Changing a nanobody one step at a time: lessons from a bacterial protein surface

Target, a TIGR02453 family protein from Bacteria (possibly one domain of it): MATARVRPRFSPKALSFLRALKRHNDREWFKARKDQYETLVRAPMVEVIERLAVDFKTFAPGLVASPRVSLYRIYRDTRFTENKAPLKTHVAAIFPARGLAKHQGAGLYFEVSPLGVWVGGGMYAPETVQLQAVREHIAANVKRLRAIVEAPAFRRTVGALAGERLQRVPRGFASDHEAAEFLKHRQFLAGREFPATFACSPRFYAGLVSVFRHLAPLTTFLNEPLLNGSQLAHHQTIDREPRPAHDQIAK
Starting binder, a nanobody of 124 residues: QVQLVESGGGLVQAGGSLKVSCAASGRTFGLLGMAWFRQAPGKEREFVSGIKFNDRTYYADSVKGRFTISRDNTKNTVSLQMDSLKPEDTAVYYCAAGLRFRAGAIDPSDMDYWGQGTQVTVSS

Here is the predicted structure of the unmutated complex.
């Protein structure tokens, strides 16, 4: 059984490396220490991703977990920001929907940094067409969505559904619709913070899976209208390059 | 592009109150956190308070219990209510916003956008 194997986690040296990188955020410093990055940071993250690829078969079979798709690079995209530091001071992975582009739809995500561990998921920045499809799906299936996000275990684990919301119900829906508060969402996010030392804990992997198990039904719900609605648009879904705005979660 | 504009700074007596606000405009969709930093003359910029997309709030120890950060969920505006002001609170207060969520304290190296600042002066 996979659960009888050593569970992956980071060493405290991974956090120390990321702290040092923050103090010396330049390409030459990093290049001289790339073997430390590979050993302390990247390799443990690859192990986590590969273990999740196995475990997702039982609770999130619709999501992709592979190092090639899921692992974010250490280099920052600085083209559209005032902060020009070349390197990230965290390591992160994204688990997108199978059959959709890497940053299309809802997915799972986590990151580890010296400041903490974030474990989350949902739909970060849907395009207008995608958001409309999701809202129509919510309007037709509000009881099912409530059963997911208002369950006591969900609330205890990841809190309330969050994300940017409109003041008013969007056009095309009644202002007193039973799903009105969900229809106002422009993002559908939930997640949990942990101390940075959690990434080094023997409980790290089990805690990661526990959070993801609660979020997976939300991702399934949100992705259904995207997977069922436009089969003609799916020919490049998994291999699309991420857009800069889409990088908010990981890059 | 995101622009951040602070307002509400000024002069106030010690023990008094002041509210500063930060309005975000432009391509603000996707901002995950907003924060206030401050910089006194001759000192490094320091974290004051932050609020993340899930409305969780964070405060530097030096301002806990005196300052309150809030977000208007229908506007791209974050405000900092500052009560029981002390002369050592005198600084330029900067609004910052980030495109990335971070667990724990908000770090200036994680901020992607900065405002021009607003002066707060607390007289004794």
């Amino acid at each position: 059984m996979a659960t009888a194997r050593v569970r992956p986690r980071f060493s405290p040296k991974a956090l120390s490396f990321l702290r040092a990188l923050k103090r010396h955020n330049d390409r030459e410093w990093f290049k001289a220490r790339k073997d430390q990055y590979e050993t302390l940071v990247r390799a443990p993250m690859v192990e986590v991703i590969e273990r999740l690829a196995v475990d997702f078969k039982t609770f999130a079979p619709g999501l992709v977990a592979s190092p090639r798709v899921s692992l974010y690079r250490i280099y920052r995209d600085t083209r559209f920001t005032e902060n020009k530091a070349p390197l990230k001071t965290h390591v992160a992975a994204i688990f997108p929907a199978r059959g959709l582009a890497k940053h299309q739809g809802a997915g799972l995500y986590f990151e580890v940094s010296p400041l903490g561990v974030w474990v989350g998921g949902g739909m970060y920045a849907p395009e207008t067409v995608q958001l409309q499809a999701v809202r129509e799906h919510i309007a037709a299936n509000v009881k099912r969505l409530r059963a997911i996000v208002e369950a006591p275990a969900f609330r205890r684990t990841v809190g309330a559904l969050a994300g940017e919301r409109l003041q008013r119900v969007p056009r095309g829906f009644a202002s007193d619709h039973e799903a009105a508060e969900f229809l106002k969402h422009r993002q559908f996010l939930a997640g949990r913070e942990f101390p940075a030392t959690f990434a080094c804990s023997p409980r790290f992997y089990a805690g990661l899976v526990s959070v993801f198990r609660h979020l997976a039904p939300l991702t399934t719900f949100l992705n259904e209208p995207l997977l069922n609605g436009s089969q003609l648009a799916h020919h490049q879904t998994i291999d699309r390059e991420p857009r800069p705005a889409h990088d908010q979660i990981a890059k | 592009q995101v622009q951040l504009v602070e307002s509400g700074g000024g002069l106030v007596q010690a023990g008094g109150s002041l509210k500063v606000s930060c309005a975000a405009s432009g391509r603000t969709f996707g901002l995950l956190g907003m924060a206030w930093f401050r910089q006194a003359p001759g000192k490094e910029r320091e974290f004051v308070s932050g609020i993340k997309f899930n409305d969780r709030t964070y405060y530097a120890d030096s301002v806990k219990g005196r300052f309150t950060i809030s977000r208007d969920n229908t506007k791209n505006t974050v405000s900092l209510q500052m009560d029981s002001l002390k002369p050592e609170d005198t600084a330029v207060y900067y609004c910052a916003a980030g495109l990335r969520f971070r667990a724990g304290a908000i770090d200036p190296s994680d901020m992607d956008y900065w405002g021009q600042g607003t002066q707060v002066t607390v007289s004794s």

Residues are numbered sequentially along each chain as shown, so the nanobody numbers do not follow an antibody numbering scheme. The binding effects described below are plausible, but they are predictions and nothing more; the structures are computed too, and nothing here has been measured.

We begin with the site. The target offers a mixed surface. One part is greasy and aromatic, built from the target's Y109, W118, A162 and L189, with L115, G116 and V117 close by. Around it sit charged residues: E111 and E193 are negative, K22 and R76 positive. The target's Y124, A125 and Q187 form another edge, and H90 lies near E111.

The starting nanobody meets this surface with all three of its loops. In CDR1, F29 packs against the target's A125, R186 and Q187, and L32 packs against Y124. In CDR2, K52 and R56 form salt bridges with E193, while F53 lies on W118, A162 and L189. CDR3 does the most: F101 packs on W118, R102 pairs with E111, D107 pairs with K22, and D112 pairs with R76. Each mutant below is made from the working design, meaning the best design so far, and is compared with it.

The first mutant carries F29L, G30I and D112T. In the starting design, binder residue F29 packs on the target's A125, R186 and Q187, the backbone of G30 hydrogen-bonds to Y124, and D112 forms a salt bridge with R76, packs on T81 and pairs backbone to backbone with E82. If the three mutations are introduced together, the predicted verdict for binding is impairment, and the working design stays as it was. None of the three new side chains can be placed with confidence, so the contacts do not explain the result, and the mutant cannot tell us which mutation matters.

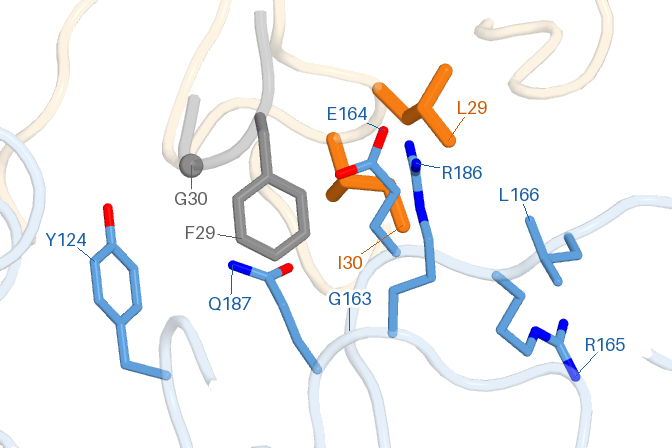
Close-up of F29L and G30I, laid onto the earlier design's pose, with the old side chains gray, the new ones orange and target residues such as Y124, R186 and Q187 blue. These views use one predicted model apiece and draw its polar contacts as dashes; a bond that most other predictions lack is treated as absent in the text.

The next mutant is R102L, in the middle of CDR3. The arginine hydrogen-bonds to and packs on the target's H90 and forms a salt bridge with E111. The R102L mutant probably binds much more strongly, by prediction, and it becomes the working design. L102 now packs on the target's L115, G116, W118 and E193. The neighboring binder residue R100 takes over H90 and the salt bridge to E111, and adds a hydrogen bond to the target's S113, while A103 loses its packing on G116 and V117. A likely reason is that a nonpolar side chain suits L115 and W118, while R100 still supplies a positive charge for E111.

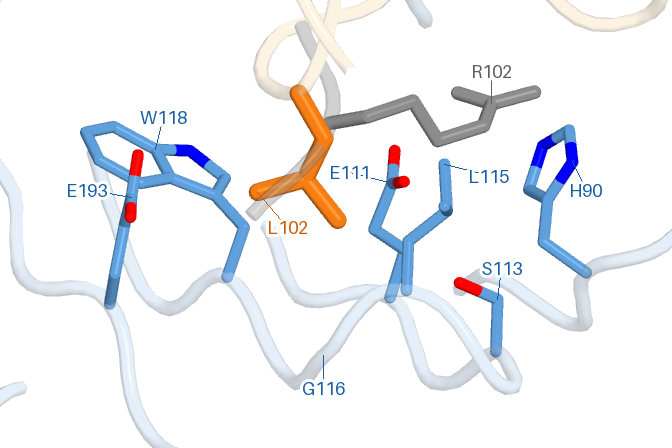
Close-up of R102L, with the target's H90, E111, L115, W118 and E193 among the residues drawn.

Now L32P, R100N and L102F are tried together. In the working design, L32 packs on the target's Y124, R100 holds H90, E111 and S113 as just described, and L102 sits on L115, G116, W118 and E193. The notebook entry for this mutant reads: binder likely looser than the working design, as modelled. The mutations are dropped. P32 hardly reaches Y124, N100 hydrogen-bonds to and packs on H90 but has no salt bridge with E111, and F102 packs on E111, L115 and W118. F29 picks up some packing on Y124. The weaker contact at Y124 may contribute, but three mutations arrive at once and none can be singled out.

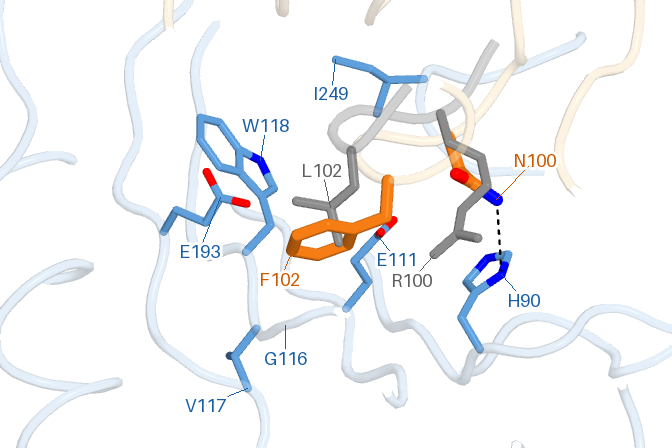
Close-up of L102F and R100N, with the target's H90, E111, W118 and E193 among the residues drawn.

L32Q tests position 32 alone. The leucine, in CDR1, packs on the target's Y124. With the working design as the point of comparison, the predicted binding outcome for L32Q is a loss, so L32 stays. Yet Q32 still packs on Y124 and even gains a hydrogen bond to it, so the contact list does not account for the drop. One possible reason is that a polar side chain pays more than leucine does to leave water.

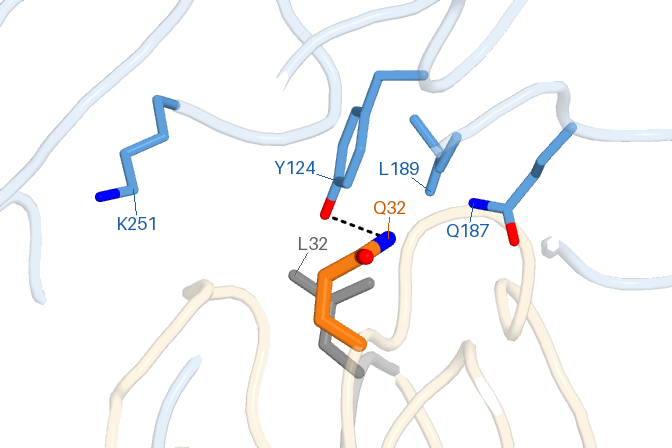
Close-up of L32Q, with the target's Y124, Q187, L189 and K251 drawn.

F101N goes to the CDR3 phenylalanine that packs on the target's Y109 and W118. Due to F101N, the interaction is undermined, according to the prediction, and F101 is kept. N101 makes no steady contact with the target. The likely reason is simple: asparagine is small and polar, and cannot replace an aromatic ring lying against two other aromatic residues.

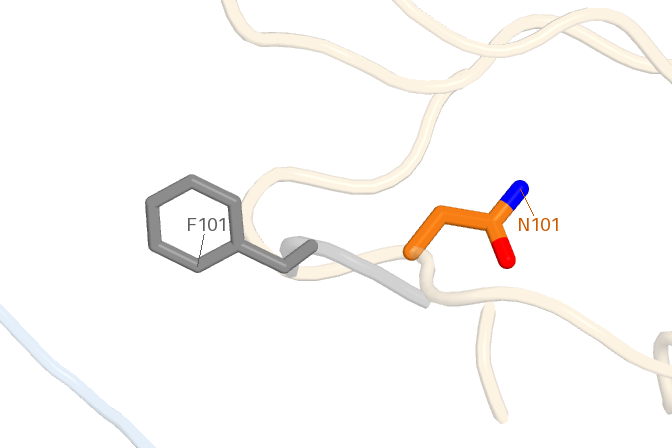
Close-up of F101N, with the old binder laid onto the new pose and no target residue close enough to be drawn.

L99T changes a CDR3 residue at the rim, where the leucine only just meets the target's K251. The thing to know about L99T is that it is predicted to leave the interaction with the target about as it was, and the working design does not change. T99 packs on the target's I249 instead. The original side chain has little contact to lose, which probably explains the small effect.

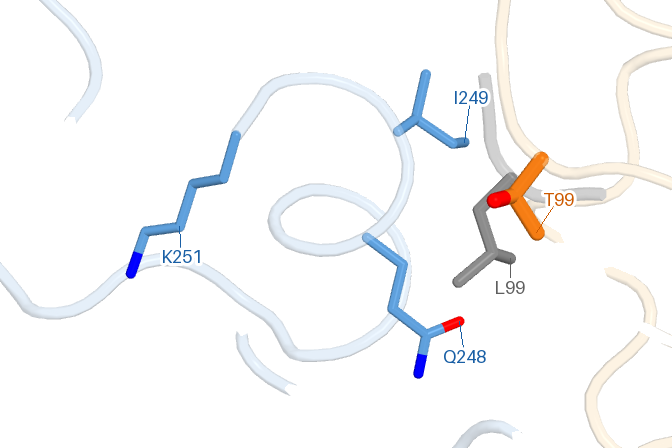
Close-up of L99T, with the target's Q248, I249 and K251 drawn.

The next mutant joins K52N, F53L and D112S. K52 packs on the target's E193 and forms a salt bridge with it; F53 packs on W118, A162 and L189; D112 has its salt bridge with R76, its packing on T81 and its backbone pairing with E82. If these three are introduced, the predicted verdict for binding is severe impairment, and all three are discarded. N52 keeps only a hydrogen bond to E193, L53 keeps A162 and L189 but loses W118, and S112 hardly meets E82. The whole pose shifts. T28 and N54 gain hydrogen bonds, to the target's E164 and the backbone of G191, and F101 moves from Y109 toward E193, while W114 loses its backbone hydrogen bond to E82. Losing charge at K52 and aromatic surface at F53 may both hurt, but this mutant cannot separate them from D112S.

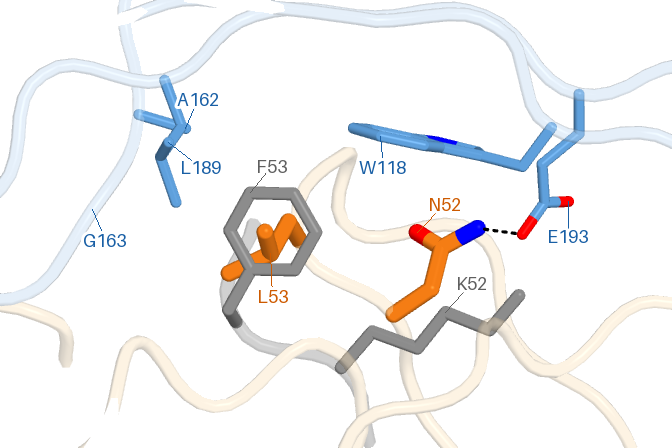
Close-up of F53L and K52N, with the target's W118, A162, L189 and E193 among the residues drawn.

D112L takes position 112 by itself. The aspartate's partners are again the target's R76, T81 and E82. The D112L mutant probably binds far less strongly, in the model's estimate, and D112 remains. L112 has no reliably predicted position. A plausible reason is that leucine, being nonpolar, offers nothing to a charged neighbor such as R76.

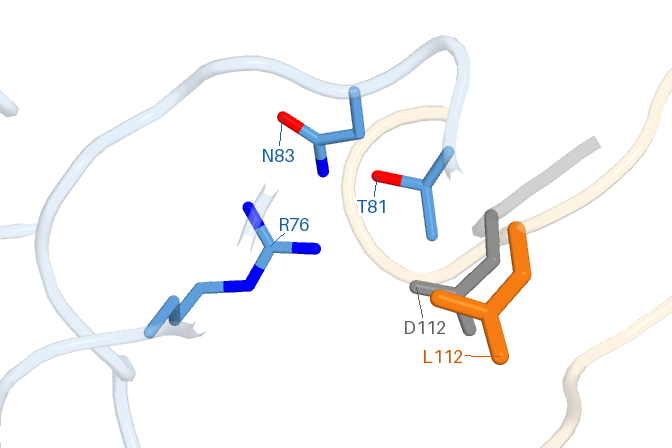
Close-up of D112L, with the target's R76, T81 and N83 drawn.

Y113F removes a single hydroxyl group. Y113, at the end of CDR3, hydrogen-bonds through its side chain to the backbone of the target's F80 and packs on T81. The notebook entry: binder likely on par with the working design, as predicted, so nothing is carried forward. F113 keeps the packing on T81 and loses the hydrogen bond. The ring presumably matters more here than the hydroxyl.

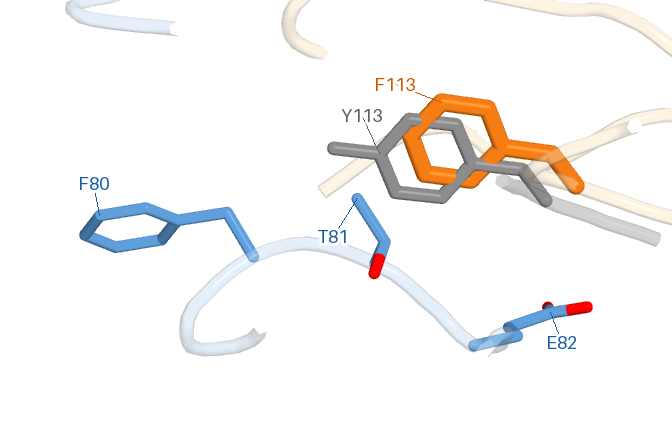
Close-up of Y113F, with the target's F80, T81 and E82 drawn.

Next come F53M, F101L and L102P together. All three old residues face the greasy part of the site: F53 on the target's W118, A162 and L189, F101 on Y109 and W118, and L102 on L115, G116, W118 and E193. Against the working design, the predicted outcome for this mutant is a heavy loss, and it is set aside. None of the new side chains has a trustworthy position. Removing two aromatic rings from an aromatic site is a likely part of the trouble, though the share of each mutation is unknown.

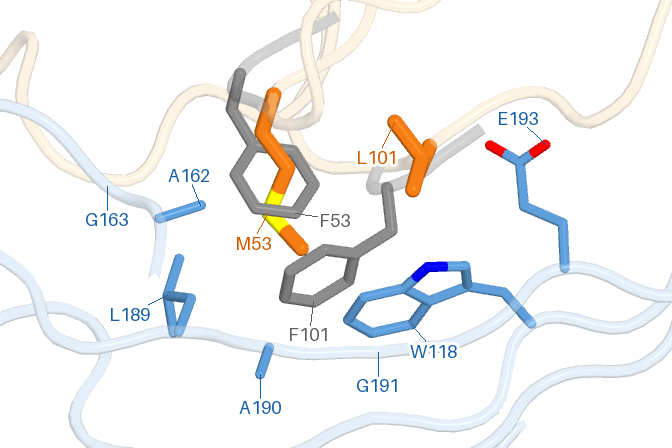
Close-up of F53M and F101L, with the target's W118, A162, L189 and E193 among the residues drawn.

D112N returns to the aspartate that pairs with the target's R76, packs on T81 and pairs through its backbone with E82. Due to D112N, the interaction is essentially undisturbed, by prediction, and the working design keeps D112. This is instructive, because N112 hardly meets T81, the salt bridge is gone, and R100 loses its hydrogen bond to the target's S113. Asparagine is close to aspartate in size and still polar, which may be enough here.

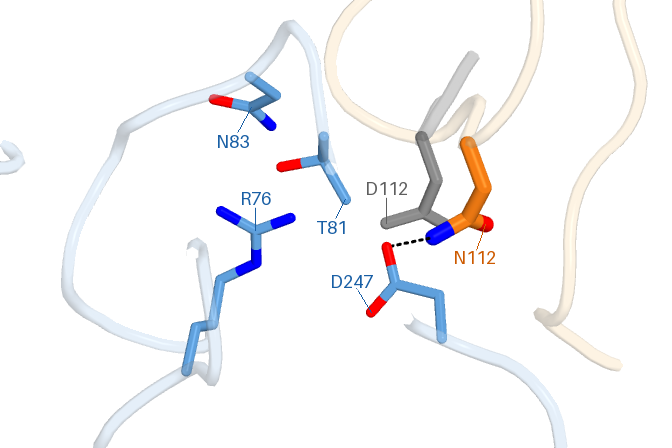
Close-up of D112N, with the target's R76, T81, N83 and D247 drawn.

The mutant with F29V, L32F and L99N touches two CDR1 positions and the CDR3 rim. In the working design, F29 packs on the target's A125, L32 packs on Y124, and L99 only grazes K251. The thing to know about this trio is that it is predicted to weaken the interaction with the target, so it is not kept. The new contacts look respectable: V29 makes a backbone hydrogen bond to Q187, F32 packs on Y124 and L189, N99 makes a backbone hydrogen bond to K251, and L102 adds packing on E111. They do not explain the loss, and the mutations cannot be separated.

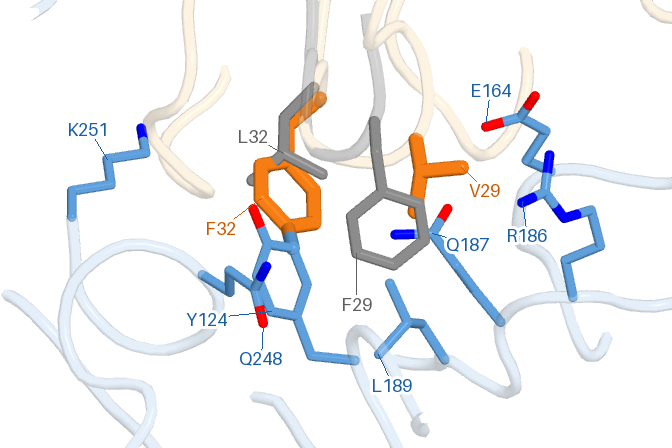
Close-up of F29V and L32F, with the target's Y124, Q187, L189 and K251 among the residues drawn.

R100S removes the arginine that packs on the target's H90, forms a salt bridge with E111 and hydrogen-bonds to S113. If R100S is introduced, the predicted verdict for binding is improvement, and S100 enters the working design. S100 scarcely meets E111. A103 gains a backbone hydrogen bond to the target's E193, but K52 and R56 lose their salt bridges with E193, and Y58 its hydrogen bond. On paper the contacts are poorer, so they do not explain the gain. Perhaps the arginine's charge costs more to bury than its contacts return.

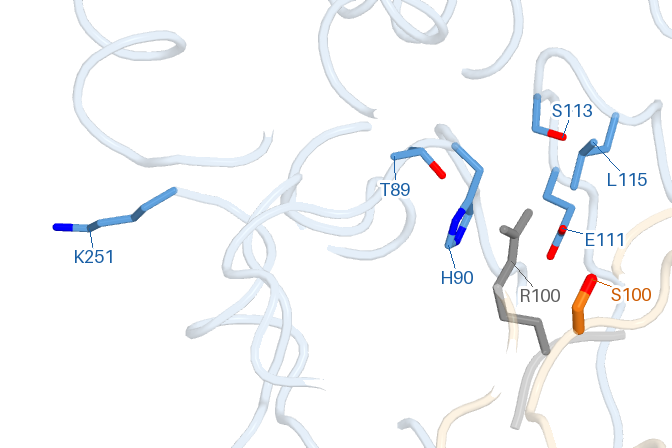
Close-up of R100S, with the target's H90, E111, S113 and L115 among the residues drawn.

S100Y puts a large aromatic residue where the serine now sits, barely in reach of the target's E111. The S100Y mutant probably binds less strongly, as computed, and S100 stays. Y100 packs on the target's H90, and K52 and Y58 recover their salt bridge and hydrogen bond with E193, while A103 loses its backbone hydrogen bond to that residue. Again the contacts do not settle the matter; the bulk of the ring may be awkward in this pose.

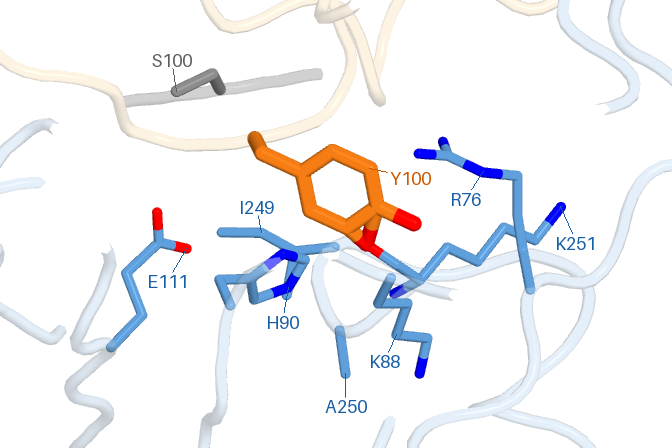
Close-up of S100Y, with the target's H90, E111, I249 and K251 among the residues drawn.

The same mutation now comes with two others: F29S, F53Y and S100Y. In the working design, F29 packs on the target's A125, E164 and R186 and makes a backbone hydrogen bond to Q187, F53 packs on W118, A162 and L189, and S100 hardly touches E111. The notebook entry: binder likely tighter than the working design, by prediction. All three mutations are carried forward. S29 keeps only the backbone hydrogen bond, Y53 keeps all its packing and adds a hydrogen bond to W118, and Y100 packs on H90. The pose shifts: K52 regains its salt bridge with E193, and F101 gains packing on L189 and a backbone hydrogen bond to E111, while L102 loses L115, G116 and W118. Since S100Y alone is predicted to hurt, the gain probably depends on its companions or on the new pose, but no mutant isolates F29S or F53Y.

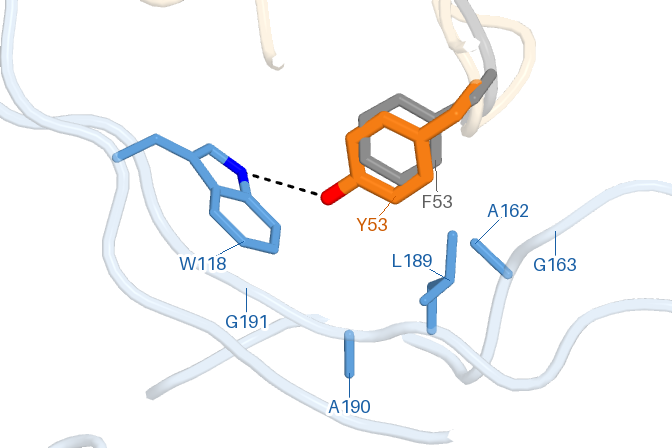
Close-up of F53Y, with the target's W118, A162, L189 and G191 among the residues drawn.

G104D changes a CDR3 glycine whose backbone hydrogen-bonds to the target's E193. With the working design as the point of comparison, the predicted outcome for G104D is a loss, and G104 is retained. D104 finds no steady contact. L102 gains packing on the target's E111, G116 and V117, but A103 loses G116, V117 and W118. The likely reason is charge: a second negative group is unwelcome beside E193.

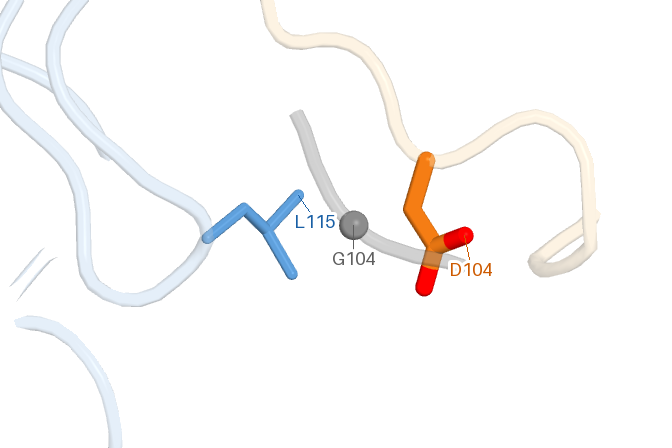
Close-up of G104D, with the old binder laid onto the new pose and the target's L115 drawn.

The best design overall is therefore the one carrying F29S, F53Y, R100Y and R102L relative to the start, and it is predicted to bind far more strongly than the starting nanobody.

Final binder: QVQLVESGGGLVQAGGSLKVSCAASGRTSGLLGMAWFRQAPGKEREFVSGIKYNDRTYYADSVKGRFTISRDNTKNTVSLQMDSLKPEDTAVYYCAAGLYFLAGAIDPSDMDYWGQGTQVTVSS

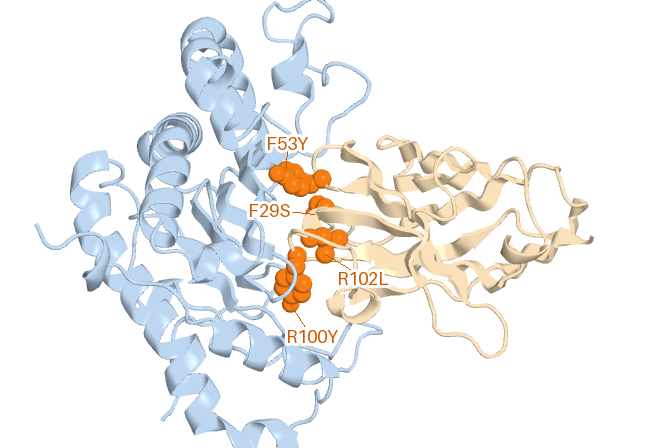
The whole final complex, with the target pale blue, the binder pale orange and the side chains that differ from the start shown as orange spheres.

What does this target want from a binder? The predictions favor aromatic side chains over its greasy patch. F101 is the clearest case, since asparagine there is predicted to hurt on its own. Position 53 also seems to want a ring: tyrosine appears in the best design, while leucine and methionine appear only in mutants that fare far worse, always in company. At position 102 leucine is strongly favored over arginine, even though its contacts thin out in the final pose. At position 32, facing the target's Y124, leucine is the safest choice; glutamine is predicted to weaken binding alone, and proline and phenylalanine are seen only in weaker combinations.

Charge should complement the target. K52 faces E193, D107 and D110 face K22, and D112 faces R76, although D107 and D110 are never varied, so their importance is assumed. Position 112 appears to need a polar residue more than a charged one: asparagine is tolerated, leucine is strongly disfavored, and threonine and serine are seen only in weaker combinations. Near E193, avoid adding negative charge, and keep G104.

Some positions forgive change. L99T and Y113F are predicted to make little difference. Position 100 depends on its surroundings: serine beats arginine, and tyrosine hurts alone yet belongs to the best design. The general lesson is that counting contacts is not enough, and that a mutation should be judged in the design that will carry it.